Reading a nanobody interface on a HypC family chaperone

The surface this nanobody covers is a patch of strands and loops, with hydrophobic side chains among polar and charged ones. It belongs to a bacterial hydrogenase formation chaperone of the HypC/HybG/HupF family.

Target sequence: MCLAIPGKIIETFDENGLKMGKIDYSGSVSKACLAYVPEADVGQYVIVHAGFAISVLDEEEAQKSLEAWDEITDKLREEGYEVENEPLSDKKKREQDQK

Starting nanobody: QVQLQESGGGLVQPGGSLRLSCAASGFTIDRHSMSWVRQAPGEGREWVSSILPNSDAAYYADSVKGRFTIARDNVKNTLYLLMDSLKSDDTAVYYCAKFDWTHDGTEITLYWGQGTQVTVSS

Predicted complex (target, then binder):
Amino acid sequence: MCLAIPGKIIETFDENGLKMGKIDYSGSVSKACLAYVPEADVGQYVIVHAGFAISVLDEEEAQKSLEAWDEITDKLREEGYEVENEPLSDKKKREQDQK
Amino acid sequence: QVQLQESGGGLVQPGGSLRLSCAASGFTIDRHSMSWVRQAPGEGREWVSSILPNSDAAYYADSVKGRFTIARDNVKNTLYLLMDSLKSDDTAVYYCAKFDWTHDGTEITLYWGQGTQVTVSS
Repeated sequence: MCLAIPGKIIETFDENGLKMGKIDYSGSVSKACLAYVPEADVGQYVIVHAGFAISVLDEEEAQKSLEAWDEITDKLREEGYEVENEPLSDKKKREQDQK
Repeated sequence: QVQLQESGGGLVQPGGSLRLSCAASGFTIDRHSMSWVRQAPGEGREWVSSILPNSDAAYYADSVKGRFTIARDNVKNTLYLLMDSLKSDDTAVYYCAKFDWTHDGTEITLYWGQGTQVTVSS
């Protein structure tokens, strides 16, 4: 299971026959291709990899994933780390390797 | 310059097979999401399949799942679509597409090939 922040679909649109969406990651908005999950609509949560939505989370899974991320970020803040609400990336691994 | 050149289309009978190729230049094919999109005569474009960078993770439209396979050859810098059990509904021009996101993910640039015709008829 990948550790990733779910993104909320805030807009859908068509681009040359491809269903696309604007995805909100707790204040950071980016585009993703929704062609594999054409049933996904505004208000639902998706997991995105390399700009491509690979799954739609139900409301319970989205809630649990967001709560897990909140718990992780709270623990990091207690230890003095700066935490940003962005999709998972390799940046955290590089910072950890330098300590 | 990014260039995509499709080939391998042709006339085939129902139940037949074809392999489409998309030769890429100006970029390294394994570092980008790549897709096949088709357009039947008088119709809009329809997404067929995508393959993600740095993996063999592949995704298919329901209409082709189990019959089509997307693959890439990083040595030849070429994308493939292996099509089996072809039906008349598969008649279309097939386009190779490169999806290119900005590093912050806010914009998408699409690069398209010229397409290759696939005709399935008895």

All structures and binding effects here are computed, and however plausible they seem, none has been measured. Residues are numbered sequentially along each chain, not by an antibody scheme. Each mutant is made from the working design, the best binder so far, and its edits carry forward only if they bring a predicted gain.

What happens on changing leucine 52 to phenylalanine in CDR2 and phenylalanine 99 to tyrosine in CDR3?

Prediction: The pair is expected to diminish binding. Binder Leu52 rests against target His49 and Phe52, and binder Phe99 against target Leu18 and Cys33. The mutant cannot be placed reliably. Extra bulk or a hydroxyl in greasy surroundings could be responsible, but the edits are not separated.

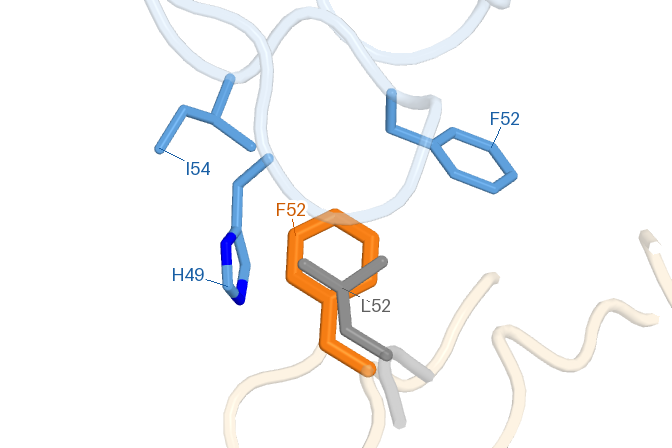
Leucine 52 to phenylalanine, with the old side chain gray, the new one orange, and target His49, Phe52 and Ile54 blue. Throughout, dashed lines are the polar contacts of just the one model drawn; the description keeps to bonds found in a majority of the models.

Does changing threonine 106 to alanine in CDR3 matter?

Prediction: The edit is neutral in the model. Threonine only grazes target Val29 and Lys31, and alanine grazes these and Ser30, so the lost hydroxyl and methyl probably contribute little.

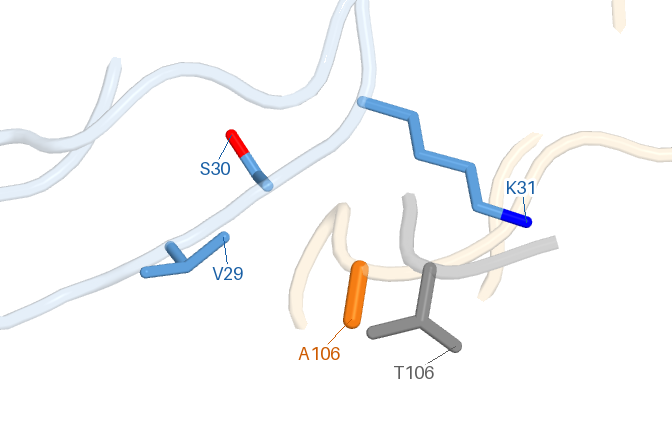
Threonine 106 to alanine, beside target Val29, Ser30 and Lys31.

How does serine 50 to tryptophan in CDR2 fare?

Prediction: It brings a predicted loss of binding. The small serine sits against target Phe52, and with tryptophan no dependable binding arrangement emerges. There is probably too little room for a double ring.

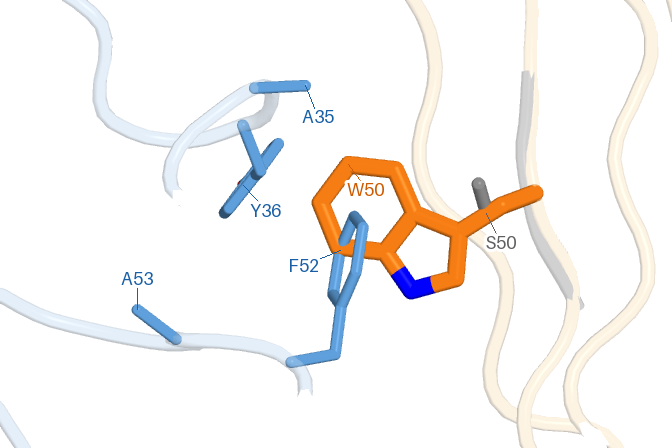
Serine 50 to tryptophan, overlaid on the working design's pose with target Ala35, Tyr36, Phe52 and Ala53.

What about leucine 110 to asparagine in CDR3?

Prediction: Computed binding stays about the same. Leucine lies against target Glu15, whereas asparagine only brushes Glu15 and Asn16. This hydrophobic contact with a charged residue seems dispensable.

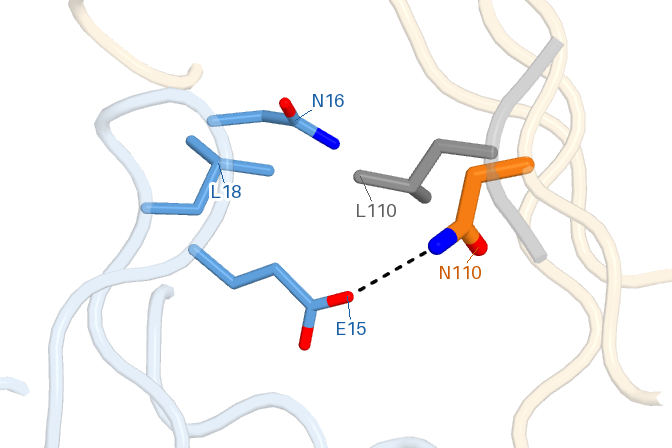
Leucine 110 to asparagine, near target Glu15, Asn16 and Leu18.

What follows from changing histidine 32 to tyrosine in CDR1?

Prediction: The edit is expected to boost binding, and it joins the working design. Neither side chain keeps a stable contact with the target, but binder Trp101 gains packing against target Ala50. The benefit may be indirect, through the way the binder's loops settle.

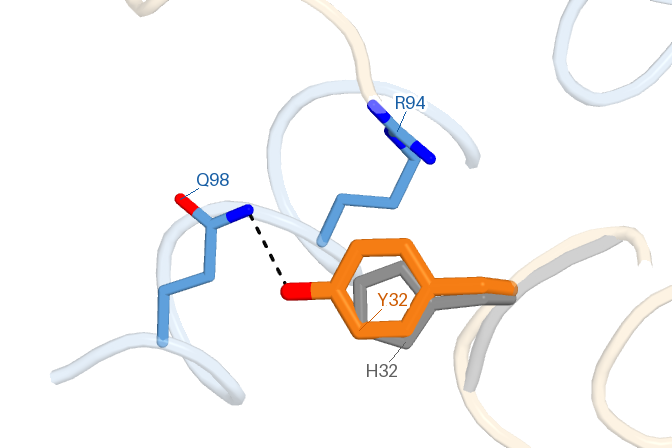
Histidine 32 to tyrosine, with the earlier binder overlaid on the mutant's pose and target Arg94 and Gln98 drawn.

What comes of pairing leucine 52 to arginine in CDR2 with tryptophan 101 to glutamate in CDR3?

Prediction: The result is a large predicted loss. Binder Leu52 covers target His49 and Phe52, while binder Trp101 lies on target Ala50, Gly51 and Arg94. The mutant yields no trustworthy complex. Burying charges on this mostly nonpolar surface is probably costly, though neither edit can be blamed alone.

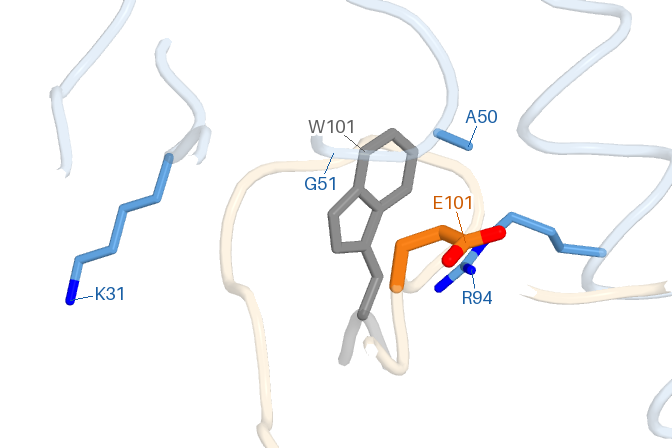
Tryptophan 101 to glutamate, overlaid on the working design's pose with target Lys31, Ala50, Gly51 and Arg94.

How do serine 33 to valine in CDR1 and threonine 106 to tryptophan in CDR3 fare together?

Prediction: The combination is computed to be deleterious. Binder Ser33 hydrogen bonds to the backbone of target Ala50, whereas valine simply packs against target Ala50 and Phe52. The tryptophan turns a glancing contact into packing along target Ser28, Val29 and Ser30, with a backbone hydrogen bond to Lys31. Losing the serine's bond may outweigh these additions, but either edit could be at fault.

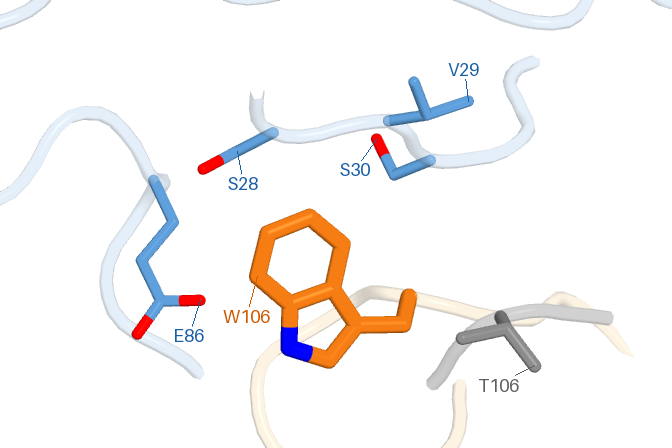
Threonine 106 to tryptophan, with target Ser28, Val29, Ser30 and Glu86.

What does asparagine 54 to glycine in CDR2 do?

Prediction: Little change in binding is expected. Both residues merely skim target Lys93, so the amide appears to add little.

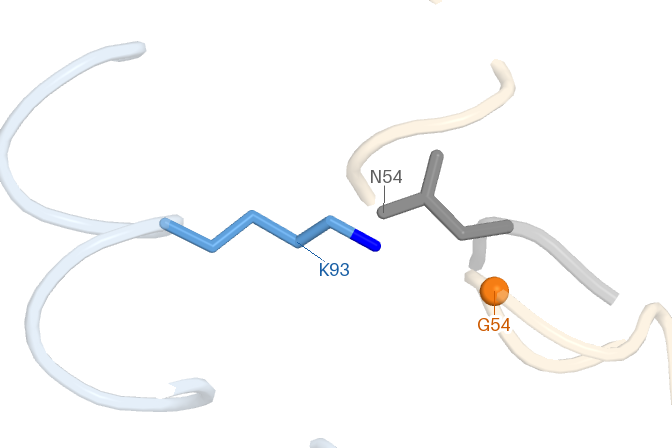
Asparagine 54 to glycine, near target Lys93.

And proline 53 to valine in CDR2, combined with leucine 110 to isoleucine in CDR3?

Prediction: This is a predicted gain, and both edits enter the working design. Proline presses on target Ala50, while valine only brushes Ala50 and Gln96. Binder Leu110, by now just grazing target Leu18, gives way to an isoleucine that rests on target Glu15.

The binder also shifts. Its Ser33 gains packing with target Phe52, and its Leu52 with target Ala50. Meanwhile its Trp47 and Tyr59 leave target Phe52, and its Trp101 leaves target Ala50. The new seating may explain the gain, but neither edit can take the credit alone.

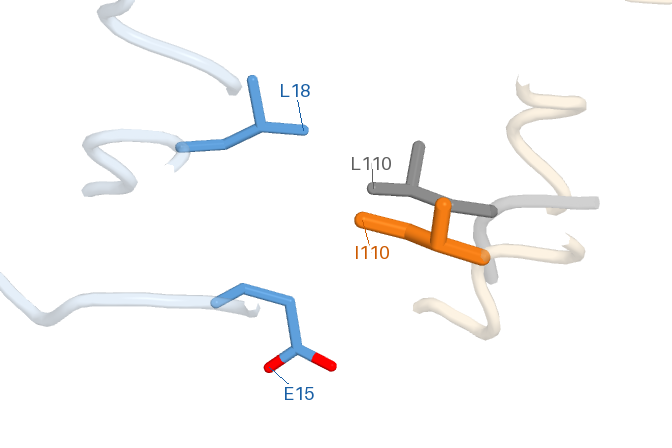
Leucine 110 to isoleucine, beside target Glu15 and Leu18.

What is the effect of isoleucine 108 to tryptophan in CDR3?

Prediction: Modelled binding diminishes. Isoleucine sits against target Met20. Tryptophan leans on target Lys31 instead, and the backbone hydrogen bond between that lysine and binder Gly105 disappears. The larger ring may push the loop out of line.

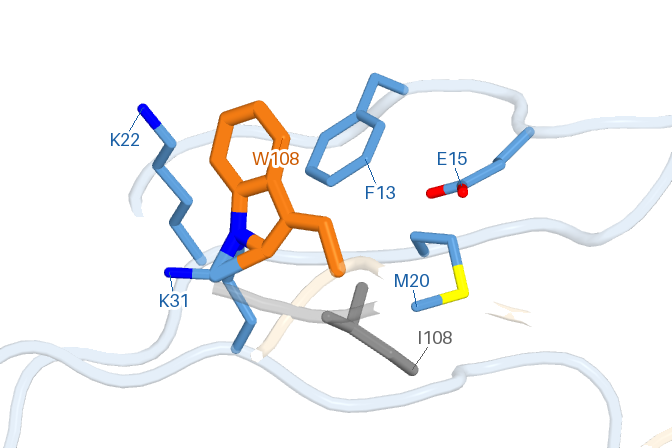
Isoleucine 108 to tryptophan, with target Phe13, Glu15, Met20, Lys22 and Lys31.

What if CDR3 takes both tryptophan 101 to phenylalanine and histidine 103 to glutamate?

Prediction: Together they are expected to be neutral. Phenylalanine retains packing with target Lys31, Ala32 and Gly51, but gives up tryptophan's contact with target Phe52 and its hydrogen bond to the Lys31 backbone. Binder residue 103 stays in marginal contact with target Arg94 and Gln98. A smaller aromatic ring seems adequate at 101, at least in this pairing.

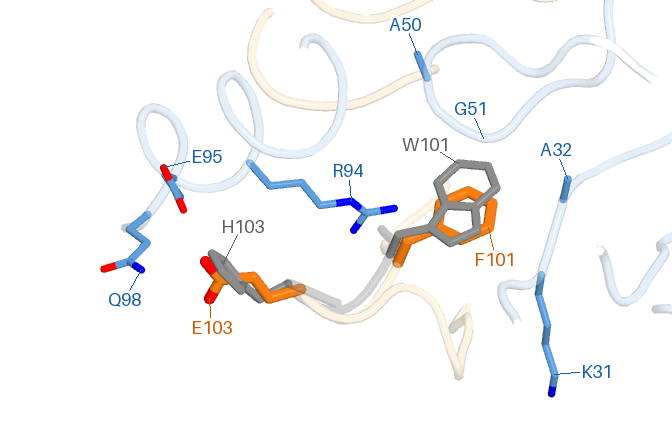
Tryptophan 101 to phenylalanine and histidine 103 to glutamate, with target Lys31, Ala32, Ala50, Gly51, Arg94, Glu95 and Gln98.

How does the binder respond to aspartate 104 to phenylalanine in CDR3?

Prediction: A loss of binding is predicted. Aspartate lightly touches target Ser30, while phenylalanine finds no lasting partner, and binder Gly105 loses its backbone hydrogen bond to target Lys31. Aspartate may help to shape this loop.

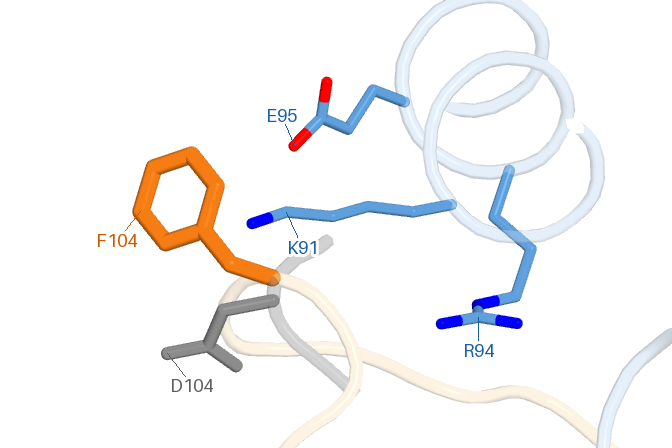
Aspartate 104 to phenylalanine, with target Lys91, Arg94 and Glu95.

What about aspartate 104 to glutamate?

Prediction: This edit is also deleterious in the model. Both acids skim target Ser30, so the contacts do not explain the loss. Since the charge is retained, aspartate's shorter shape may be what matters.

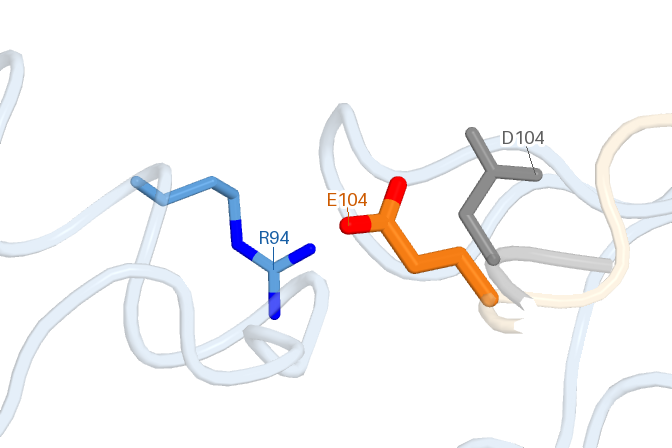
Aspartate 104 to glutamate, near target Arg94.

What does serine 35 to aspartate in CDR1 bring?

Prediction: It is expected to diminish binding sharply. Serine just reaches target Phe52, and the mutant has no convincing placement on the target. A carboxylate beside that ring would probably shed water without gaining a compensating partner.

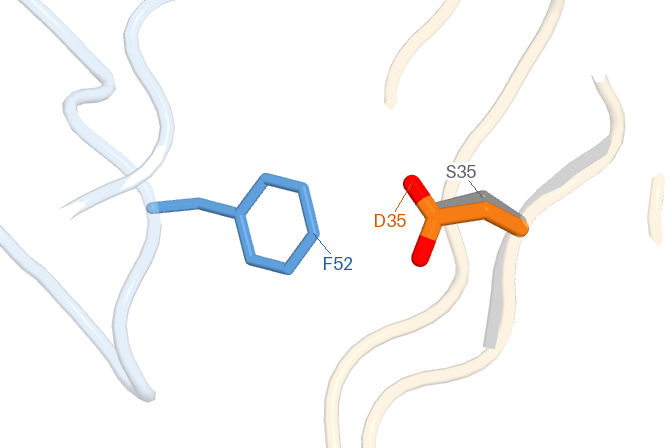
Serine 35 to aspartate, overlaid on the working design's pose with target Phe52.

How does tyrosine 59 to histidine in CDR2 turn out?

Prediction: The predicted loss is large. Both rings lie against target Tyr36 and Ile54, so the contacts alone do not account for it. The smaller, more polar histidine may cover these hydrophobic side chains less well.

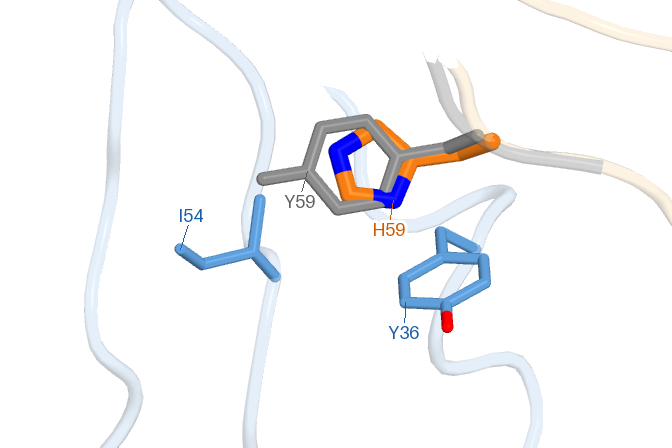
Tyrosine 59 to histidine, beside target Tyr36 and Ile54.

What does histidine 103 to glutamate in CDR3 do on its own?

Prediction: Modelled binding is essentially unchanged. Faint contacts with target Lys93, Arg94 and Gln98 give way to faint ones with Lys91 and Glu95. This charged stretch seems to offer neither side chain a firm hold.

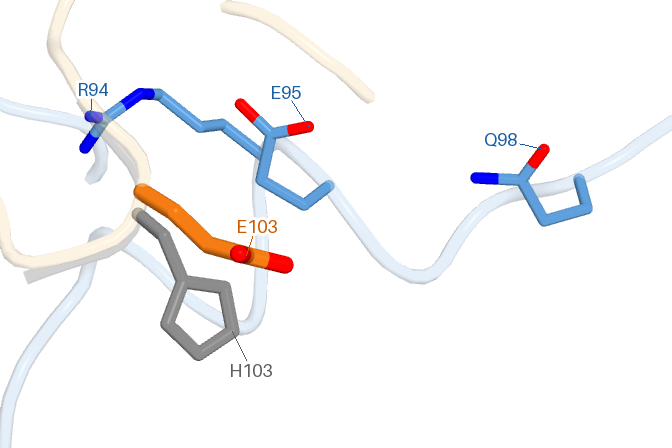
Histidine 103 to glutamate, with target Arg94, Glu95 and Gln98.

What happens with glycine 105 to tyrosine in CDR3?

Prediction: The edit is computed to be beneficial and becomes part of the working design. Tyrosine keeps the backbone hydrogen bond to target Lys31 and adds packing against target Ala50 and Gly51 as the binder shifts. Those small residues plausibly leave an open surface for a ring to cover.

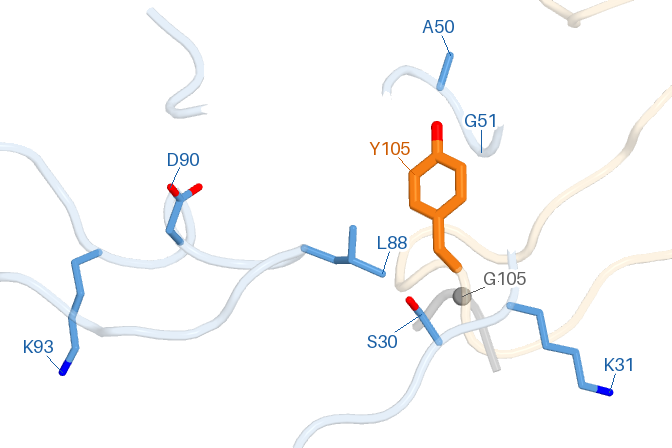
Glycine 105 to tyrosine, with target Ser30, Lys31, Ala50, Gly51, Leu88, Asp90 and Lys93.

Where does leucine 52 to lysine in CDR2 lead?

Prediction: It is expected to be strongly deleterious. Leucine nestles against target His49, Ala50 and Phe52, and the lysine mutant cannot be positioned with confidence. Together with the earlier paired edits here, this suggests a site suited to a medium-sized, uncharged side chain.

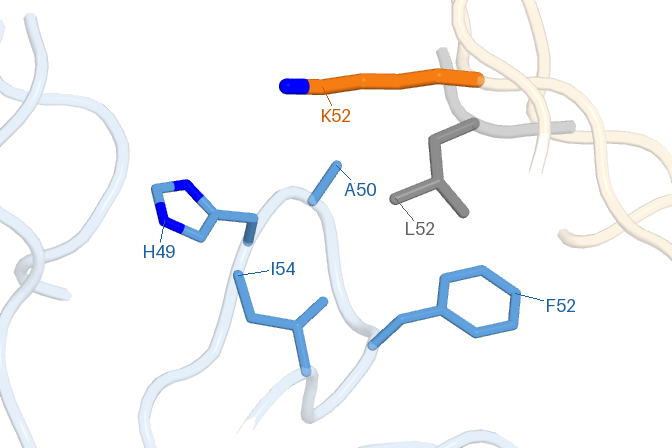
Leucine 52 to lysine, overlaid on the working design's pose with target His49, Ala50, Phe52 and Ile54.

How does arginine 31 to aspartate in CDR1 fare?

Prediction: The charge reversal is neutral in the model. Neither residue holds a contact with the target, which probably explains the indifference.

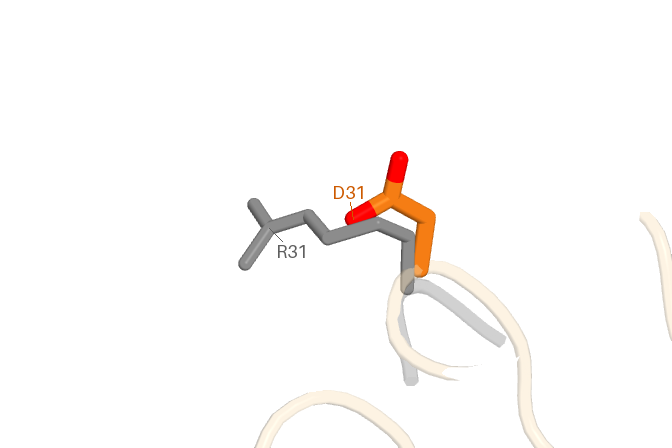
Arginine 31 to aspartate, with no target residue close enough to draw.

The best design overall carries histidine 32 to tyrosine, proline 53 to valine, glycine 105 to tyrosine and leucine 110 to isoleucine. It shows a large predicted gain over the start, with moderate confidence in the modelled interface.

Final nanobody: QVQLQESGGGLVQPGGSLRLSCAASGFTIDRYSMSWVRQAPGEGREWVSSILVNSDAAYYADSVKGRFTIARDNVKNTLYLLMDSLKSDDTAVYYCAKFDWTHDYTEITIYWGQGTQVTVSS

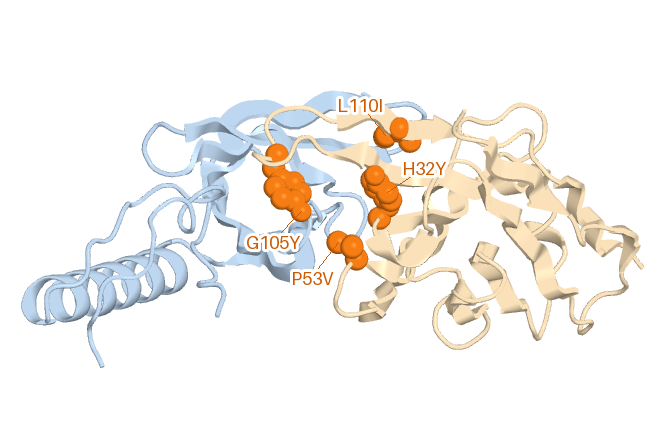
The whole final complex, with the target pale blue, the binder pale orange and side chains that differ from the start as orange spheres.

The predictions favor a binder that covers this target's nonpolar patch with hydrophobic side chains of fitting size. Binder Leu52 meets target His49, Ala50 and Phe52, binder Tyr59 meets target Tyr36 and Ile54, and binder Ile108 meets target Met20. Aromatic rings at binder positions 101 and 105 cover target Gly51, while target Lys31 takes a backbone hydrogen bond from binder Tyr105 and a salt bridge from binder Glu107. The binder's Phe99 and its framework residues Val37, Trp47 and Trp112 gather around target Leu18, though their individual contributions are untested.

The predictions also favor small serines at binder positions 35 and 50, aspartate at 104, tyrosine at 32, and Val53 paired with Ile110. Binder positions 31, 54, 103 and 106 each tolerate a single edit. The changes to avoid are charge at 35 or 52, a bulky ring at 50, 104 or 108, and even the seemingly mild swaps to histidine at 59 or glutamate at 104.